The target is an XRE family transcriptional regulator from Actinomadura.

Target sequence: MPCIFLLKFRRVARMASRITHGPAIKAIRKALGIRQDALAQQVGISKSYLSRIENAVEVPELNATTKRLADRLGVPLDAITYPVPDAALLQESA

Starting antibody Fv, with heavy (H:) and light (L:) chains each numbered sequentially: VH: QVQLVQSGAEVKKPGSSVKVSCKASGGSIYIYPISWVRQAPGQGLEWMGGIFPLFGTINYAQKFQGRVTITADESTSTAYMELSSLRSEDTAVYYCARPLLGSPVAAFWGQGTLVTVSS VL: DIQMTQSPSSLSASVGDRVTITCRASQSIDHLLNWYQQKPGKAPKLLIYAGSKLHSGVPSRFSGSGSGTDFTLTISSLQPEDFATYYCQQSFSHPKTFGQGTKVEIK

Co-folded model of the target and the binder:
């Protein structure tokens, strides 16, 4: 492939990292009338873990649980995550 | 690489207040929970509280509730801890700490700020 | 509040010894237990998080185990630089309480 074409399609290995926006999950869940324990069961986590996420005691990076939460709430993944700036990722790599 | 640089040592009289700063070099504190931990001479570590600027959430240990105020200034990447009504038992080294991305677990610690409360 | 109780308060050991330190939570904290090392005049240094996960740059002689209420930090072969005070901390809920500490001293 030509170098110019390769640069256009080369996936920069920079992280499209996102962190879980727990307060958004809580707000959407409550707006839909879904009980916390029911949502936790539906996505395969404990109620205590979901509570810690929703209250920002834990703020995991985007993971499989975050994706299942978006699916169960019927929202795009971007509705319950927050983007991490590339500058922050570079700081962590040192 | 992240460094947390704290304000210098302070000597305070009983009944006064102290405000310790914690500046993150080379980056924002907005997406990280910033914790404050103190250590009295010869004693263990004591979690005082923390702030998560992105979510606007603040948590204080019950022992310090009503005397501690934790704030953040995103424009300067600086967190603050203010402790009022100082007593001699508040003599301690005060640390700020920040986690790795997506973690609640403090991995980066400031150098500490000695606060001495004496008459 | 979740109370964290460390045992022993102090111990004496020689270079090369296997050292174990225990930490007990007053209620279940799942696996959300961290271990810190602190040397005099220095800030704490993270060793282990989430019960058993080794923090980057920490030597493999350090290991953590346990879940629920009972946790152990193990140093498989004590080195001269390991003489320090060790703290456990729960990160399950606020306030994120510490244990009282365990001082590891030269025998």

All structures and changes in binding described here are computed, not measured.

The first trial combines H:F55W and H:R98F. H:Phe55, in CDR-H2, rests against the target's His21, Pro23, Ala56 and Val59, while H:Arg98, in CDR-H3, forms a salt bridge with target Glu92. If you make these mutations, predicted binding goes down. The variant has no reliable docked position. Tryptophan may be too bulky, and phenylalanine cannot pair with a negative charge. The starting design remains the template, the best design so far, on which each trial builds.

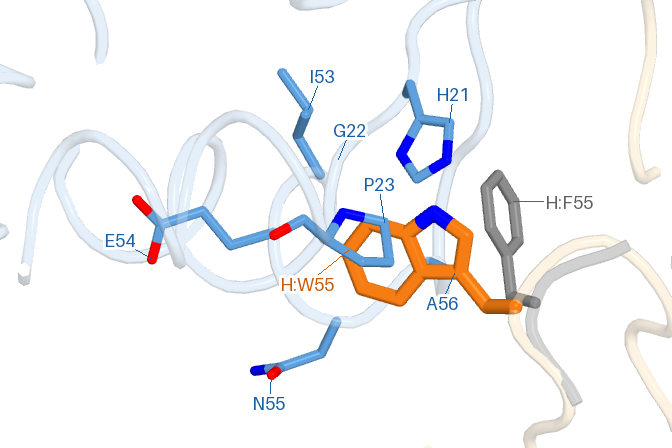
H:F55W laid onto the template's pose, with the old side chain gray, the new one orange and target residues, including His21, Pro23 and Ala56, blue. Each close-up shows one of several predicted models, with close polar atoms joined by dashes; the discussion ignores those that don't recur across predictions.

Next come H:T57V and H:L100F. H:Thr57, in CDR-H2, has no lasting target contact, and H:Leu100, in CDR-H3, only grazes target Glu92. The predicted interface is better than the template's, so both mutations are carried forward. The valine still makes no consistent contact and the phenylalanine still just brushes Glu92, leaving the gain unexplained.

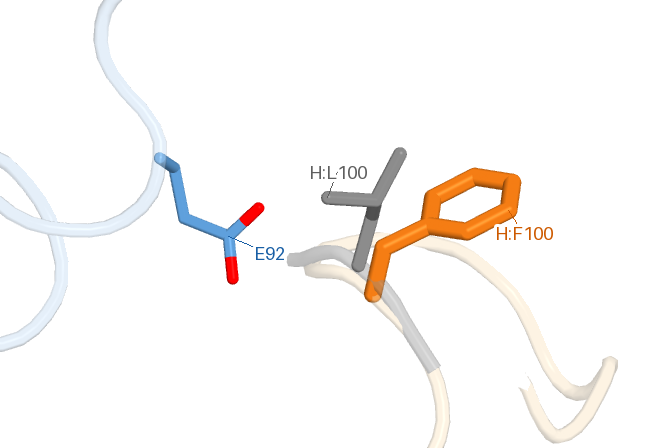
H:L100F beside target Glu92.

The third trial pairs H:F52L, at a CDR-H2 ring lying against target Val59, with H:F100M, at the edge of target Glu92. If these are made, binding is expected to be comparable, and the template stays. The leucine only skims target Ala56 and Val59, as the methionine does Glu92. H:Tyr32 gains contact with target Ala88, perhaps offsetting two losses: H:Tyr30 leaves target Tyr82, and L:Asp30 loses its salt bridge to target Arg52.

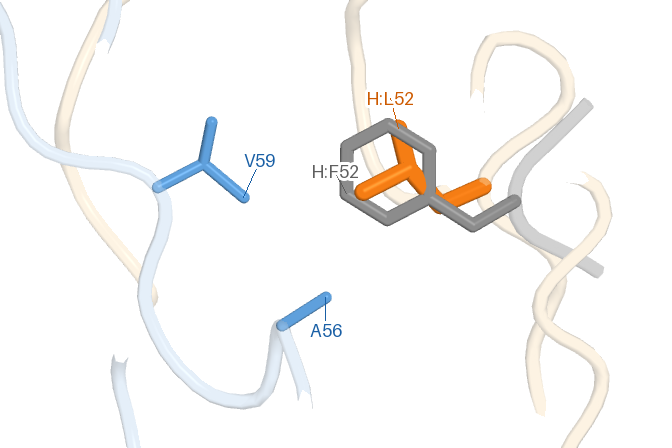
H:F52L with target Ala56 and Val59.

H:L54I and L:F92Y alter a CDR-H2 leucine touching target Tyr82 and a CDR-L3 ring touching target Arg52. This variant is predicted to bind less tightly than the template. Both contacts survive, and the tyrosine adds a hydrogen bond to target Ser48. However, H:Tyr30 parts from target Tyr82 and H:Leu101 from target Glu61, suggesting that lost packing outweighs the new bond.

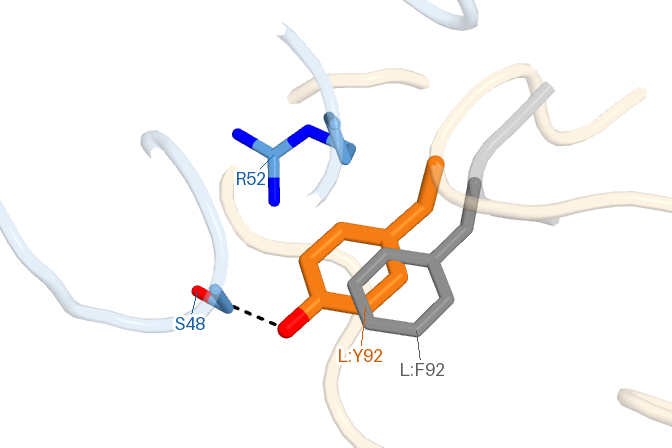
L:F92Y with target Ser48 and Arg52.

H:F55I and L:F92Q remove two rings, one from the target patch around Pro23 and one from target Arg52. With these mutations, modelled binding falls sharply. No dependable complex emerges. Both sites may need a broad, flat side chain, though this trial cannot separate them.

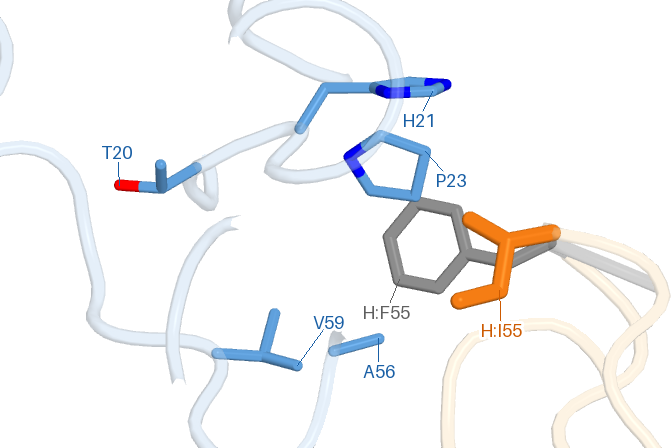
H:F55I laid onto the template's pose, near target His21, Pro23, Ala56 and Val59.

H:F55S changes the same heavy-chain ring, while L:D30L replaces the CDR-L1 aspartate paired with target Arg52. The computed interface is far worse than the template's. The binder cannot be placed with confidence. Serine probably leaves the Pro23 patch uncovered, and leucine offers arginine no opposite charge.

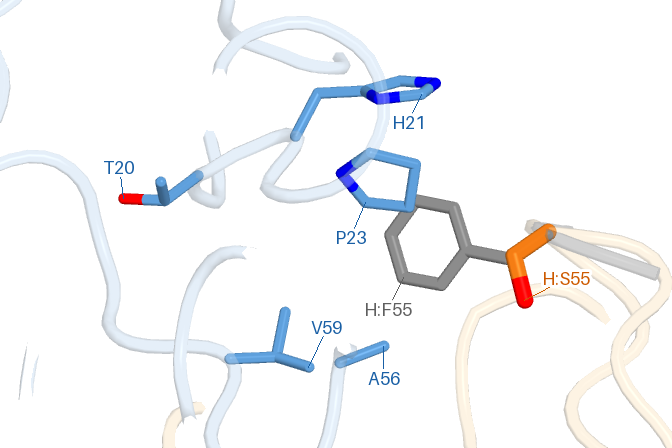
H:F55S overlaid on the template's pose, with target His21, Pro23, Ala56 and Val59.

H:I31V shortens a CDR-H1 residue lying on target Tyr82 and Val84, and H:F55Y adds a hydroxyl to the ring by target Pro23. If both are made, binding is expected to be much poorer. The pose becomes uncertain. Although both mutations are conservative, the hydroxyl may fit badly in a snug site, or valine may give up useful packing.

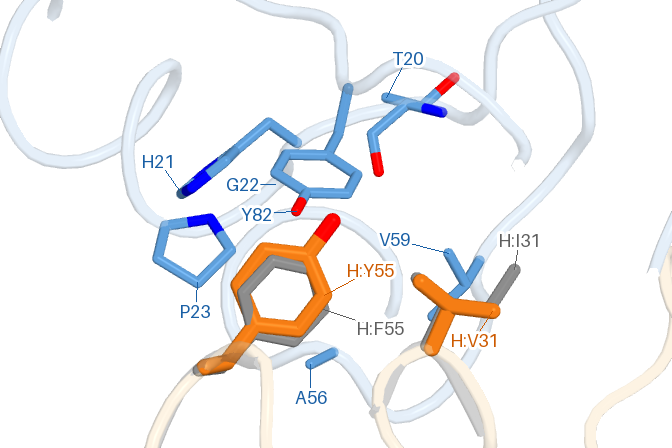
H:F55Y and H:I31V on the template's pose, near target His21, Pro23, Val59 and Tyr82.

The eighth trial makes H:G27E in CDR-H1 and L:S91V in CDR-L3, where the old residues lightly touch target Gln91 and Val57, respectively. The variant is predicted to bind far less tightly than the template. It finds no convincing placement. Glutamate might be repelled by nearby target Glu92, or either larger side chain might crowd its loop.

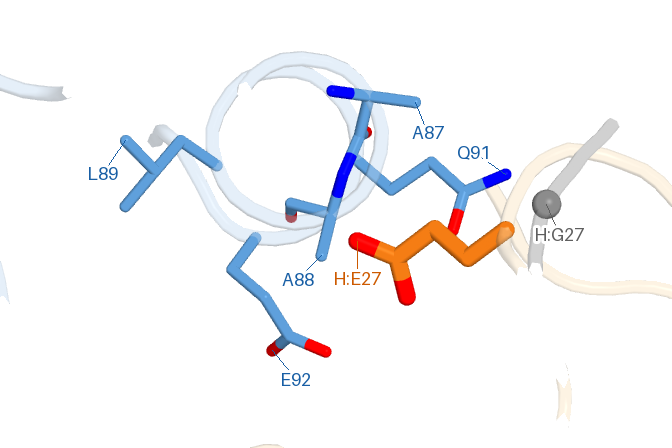
H:G27E laid onto the template's pose, near target Ala88, Gln91 and Glu92.

L:D30N and L:L32F change two CDR-L1 partners of target Arg52: the aspartate that pairs with it and the leucine that leans on it. Make both, and predicted binding drops steeply. No trustworthy pose remains. Removing the charge while adding bulk plausibly disrupts the fit around the arginine.

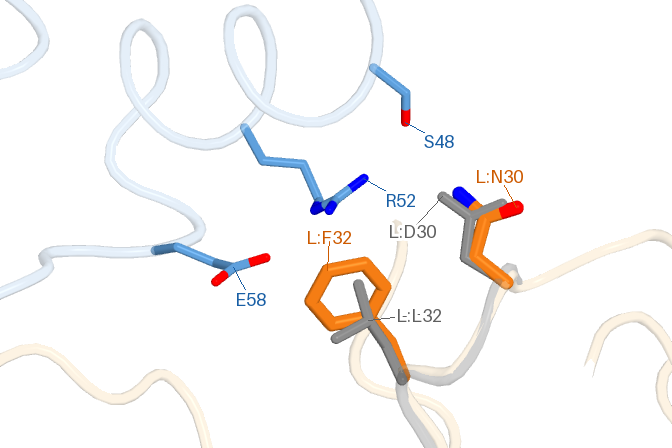
L:L32F and L:D30N on the template's pose, with target Ser48, Arg52 and Glu58.

L:P95V, made alone, replaces a CDR-L3 proline that has no regular contact with the target. The modelled interface is far better than the template's, and this variant becomes the new template. Valine makes no lasting contact either, but its neighbour L:His94 now settles against target Val57. Releasing proline's backbone constraint may let the loop fit more closely.

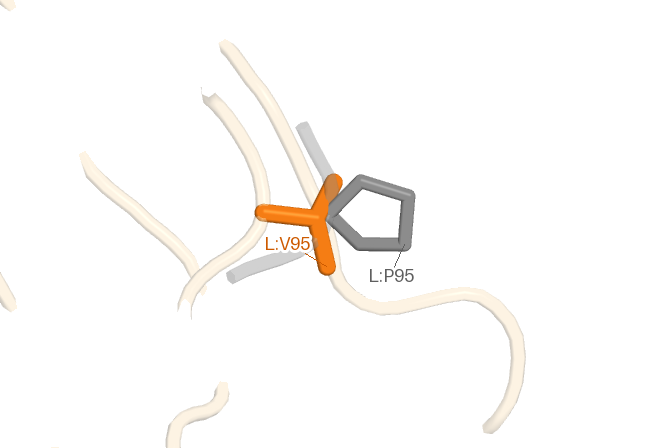
L:P95V, with no target residue close enough to be drawn.

H:R98K replaces an arginine that now hydrogen-bonds to target Gln91 as well as pairing with Glu92. Alongside it, H:F100L restores leucine where the ring grazes Glu92. If these are made, binding is expected to be much poorer. Neither new residue holds a target contact, the binder shifts, and H:Gly26 loses its backbone hydrogen bond to Gln91. Positive charge alone seems insufficient without arginine's reach and forked tip, although the reversion may contribute.

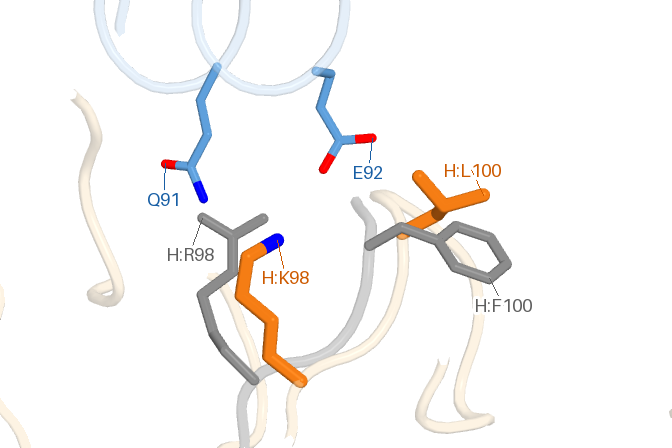
H:R98K and H:F100L with target Gln91 and Glu92.

The twelfth trial isolates L:L32F, at a leucine that touches target Arg52 and Glu58 in this template. By prediction, the variant should bind less tightly. The ring keeps only the Arg52 contact. L:Ser91 and L:Phe92 gain backbone hydrogen bonds to that arginine, but L:Asp30 loses its salt bridge, suggesting that the added bulk rearranges the site.

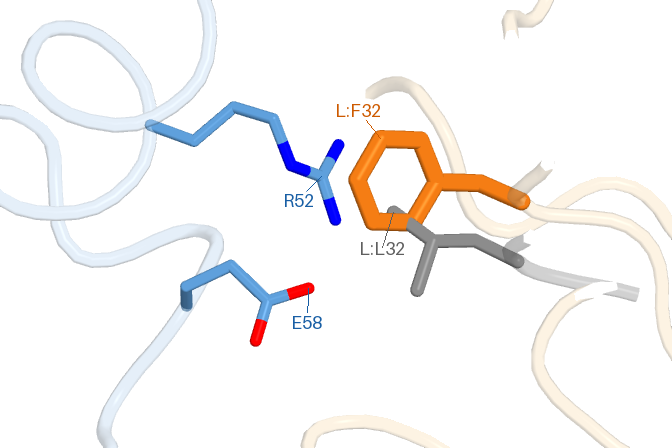
L:L32F with target Arg52 and Glu58.

H:F55L revisits the ring on the target's Pro23 patch, and L:K96I replaces a CDR-L3 lysine that skims target Val57. If you make this pair, computed binding goes down markedly. The binder docks differently, with H:Leu55 on target Ile19 and Val59 and L:Ile96 making no persistent contact. Hydrophobicity alone may not substitute for the ring's shape, though losing the lysine could also matter.

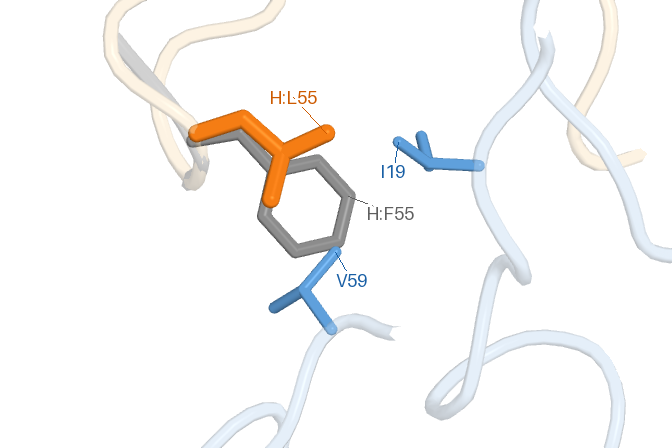
H:F55L near target Ile19 and Val59, with the template laid onto the variant's pose.

H:F55V alters that ring again, now with L:S93W at a CDR-L3 serine that brushes target Val57. The predicted interface is much worse than the template's. Its geometry is unresolved. Valine is probably too short to span the patch, and tryptophan may crowd the light-chain loop.

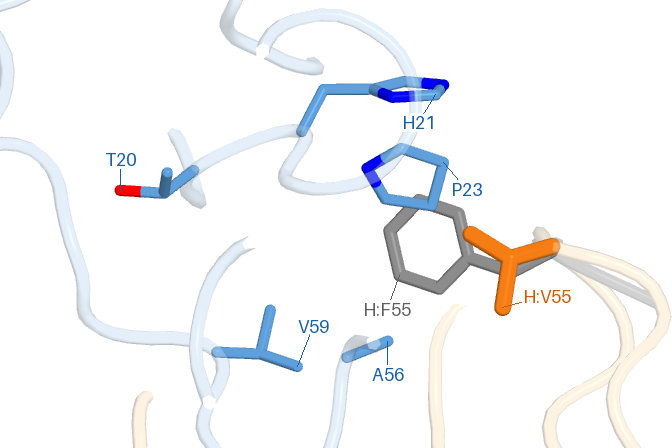
H:F55V on the template's pose, with target His21, Pro23, Ala56 and Val59.

L:F92R exchanges the ring resting on target Arg52 for an arginine. If it is made, binding is expected to be far poorer. No credible pose is found. Lost aromatic packing and repulsion between two positive side chains are the likely causes.

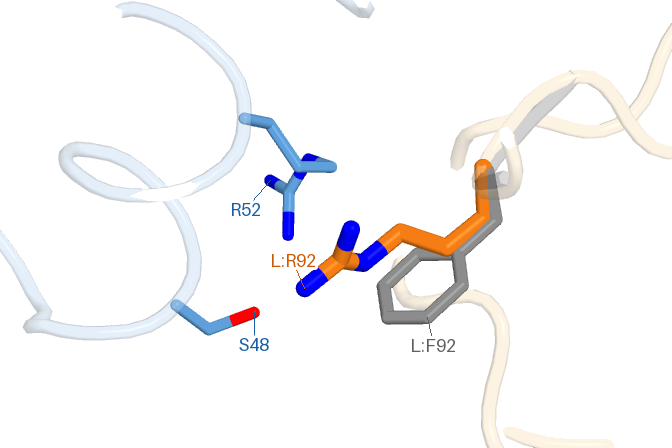
L:F92R laid onto the template's pose, beside target Ser48 and Arg52.

H:S28A changes a CDR-H1 serine with no stable target contact, and L:S93N changes the serine grazing target Val57. The variant is predicted to bind more tightly than the template, and replaces it. H:Ala28 just reaches target Gln91, L:Asn93 still grazes Val57, and H:Ile31 gains contact with target Pro85. A small adjustment of CDR-H1 may help, but neither mutation can be credited alone.

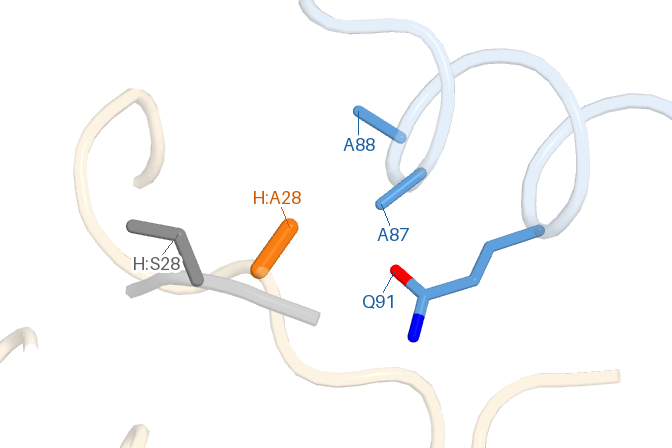
H:S28A with target Ala87, Ala88 and Gln91.

L:L32F is then tried on this template, where the leucine lies against target Arg52. With this mutation, predicted binding falls a long way. The ring keeps that contact, but the L:Asp30 salt bridge again disappears. Since the third trial loses that bridge at no net cost, crowding by the ring probably matters too.

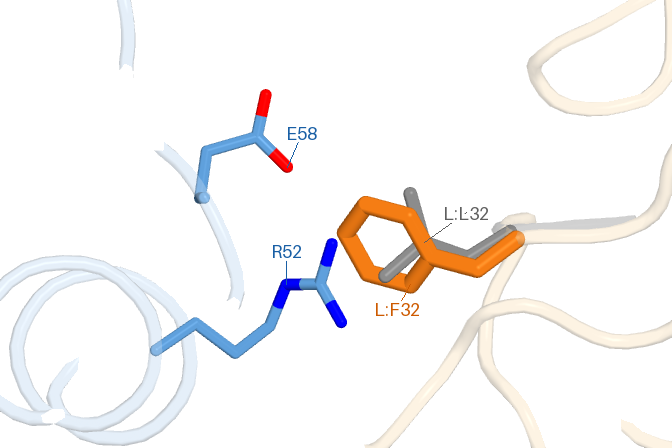
L:L32F beside target Arg52 and Glu58.

The best design carries H:S28A, H:T57V, H:L100F, L:S93N and L:P95V. It has a confidently modelled interface and is predicted to bind far better than the starting antibody.

Final sequence: VH: QVQLVQSGAEVKKPGSSVKVSCKASGGAIYIYPISWVRQAPGQGLEWMGGIFPLFGVINYAQKFQGRVTITADESTSTAYMELSSLRSEDTAVYYCARPFLGSPVAAFWGQGTLVTVSS VL: DIQMTQSPSSLSASVGDRVTITCRASQSIDHLLNWYQQKPGKAPKLLIYAGSKLHSGVPSRFSGSGSGTDFTLTISSLQPEDFATYYCQQSFNHVKTFGQGTKVEIK

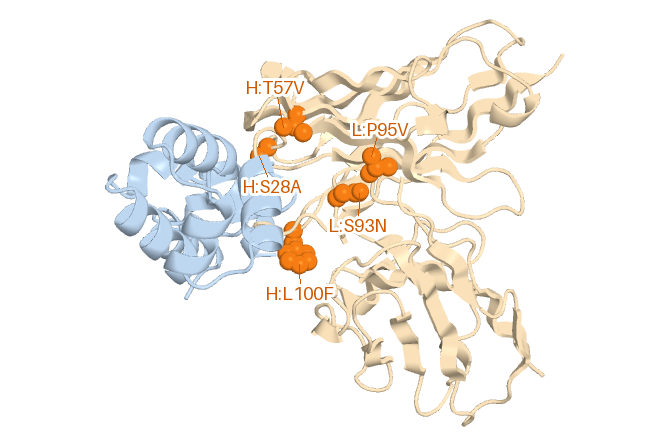
The final complex, with the target pale blue, the binder pale orange and the mutated side chains as orange spheres.

For this target, the predictions favor preserving the main contacts. Phenylalanine at H:55 covers target His21, Pro23, Ala56 and Val59, and every replacement tried fares worse, though always alongside a second mutation. Arginine at H:98 engages target Gln91 and Glu92, where the untested H:Tyr32 and H:Leu101 also hydrogen-bond to Glu92. Nonpolar H:Ile31 and H:Leu54 cover target Tyr82. Target Arg52 appears best served by an acid at L:30, a leucine-sized residue at L:32 and phenylalanine at L:92.

The predictions argue against a ring at L:32, a positive charge at L:92, and assuming that conservative swaps at these contacts are safe. The computed gains come from positions that scarcely touch the target, most clearly valine in place of proline at L:95, which seems to help a neighbouring residue reach it.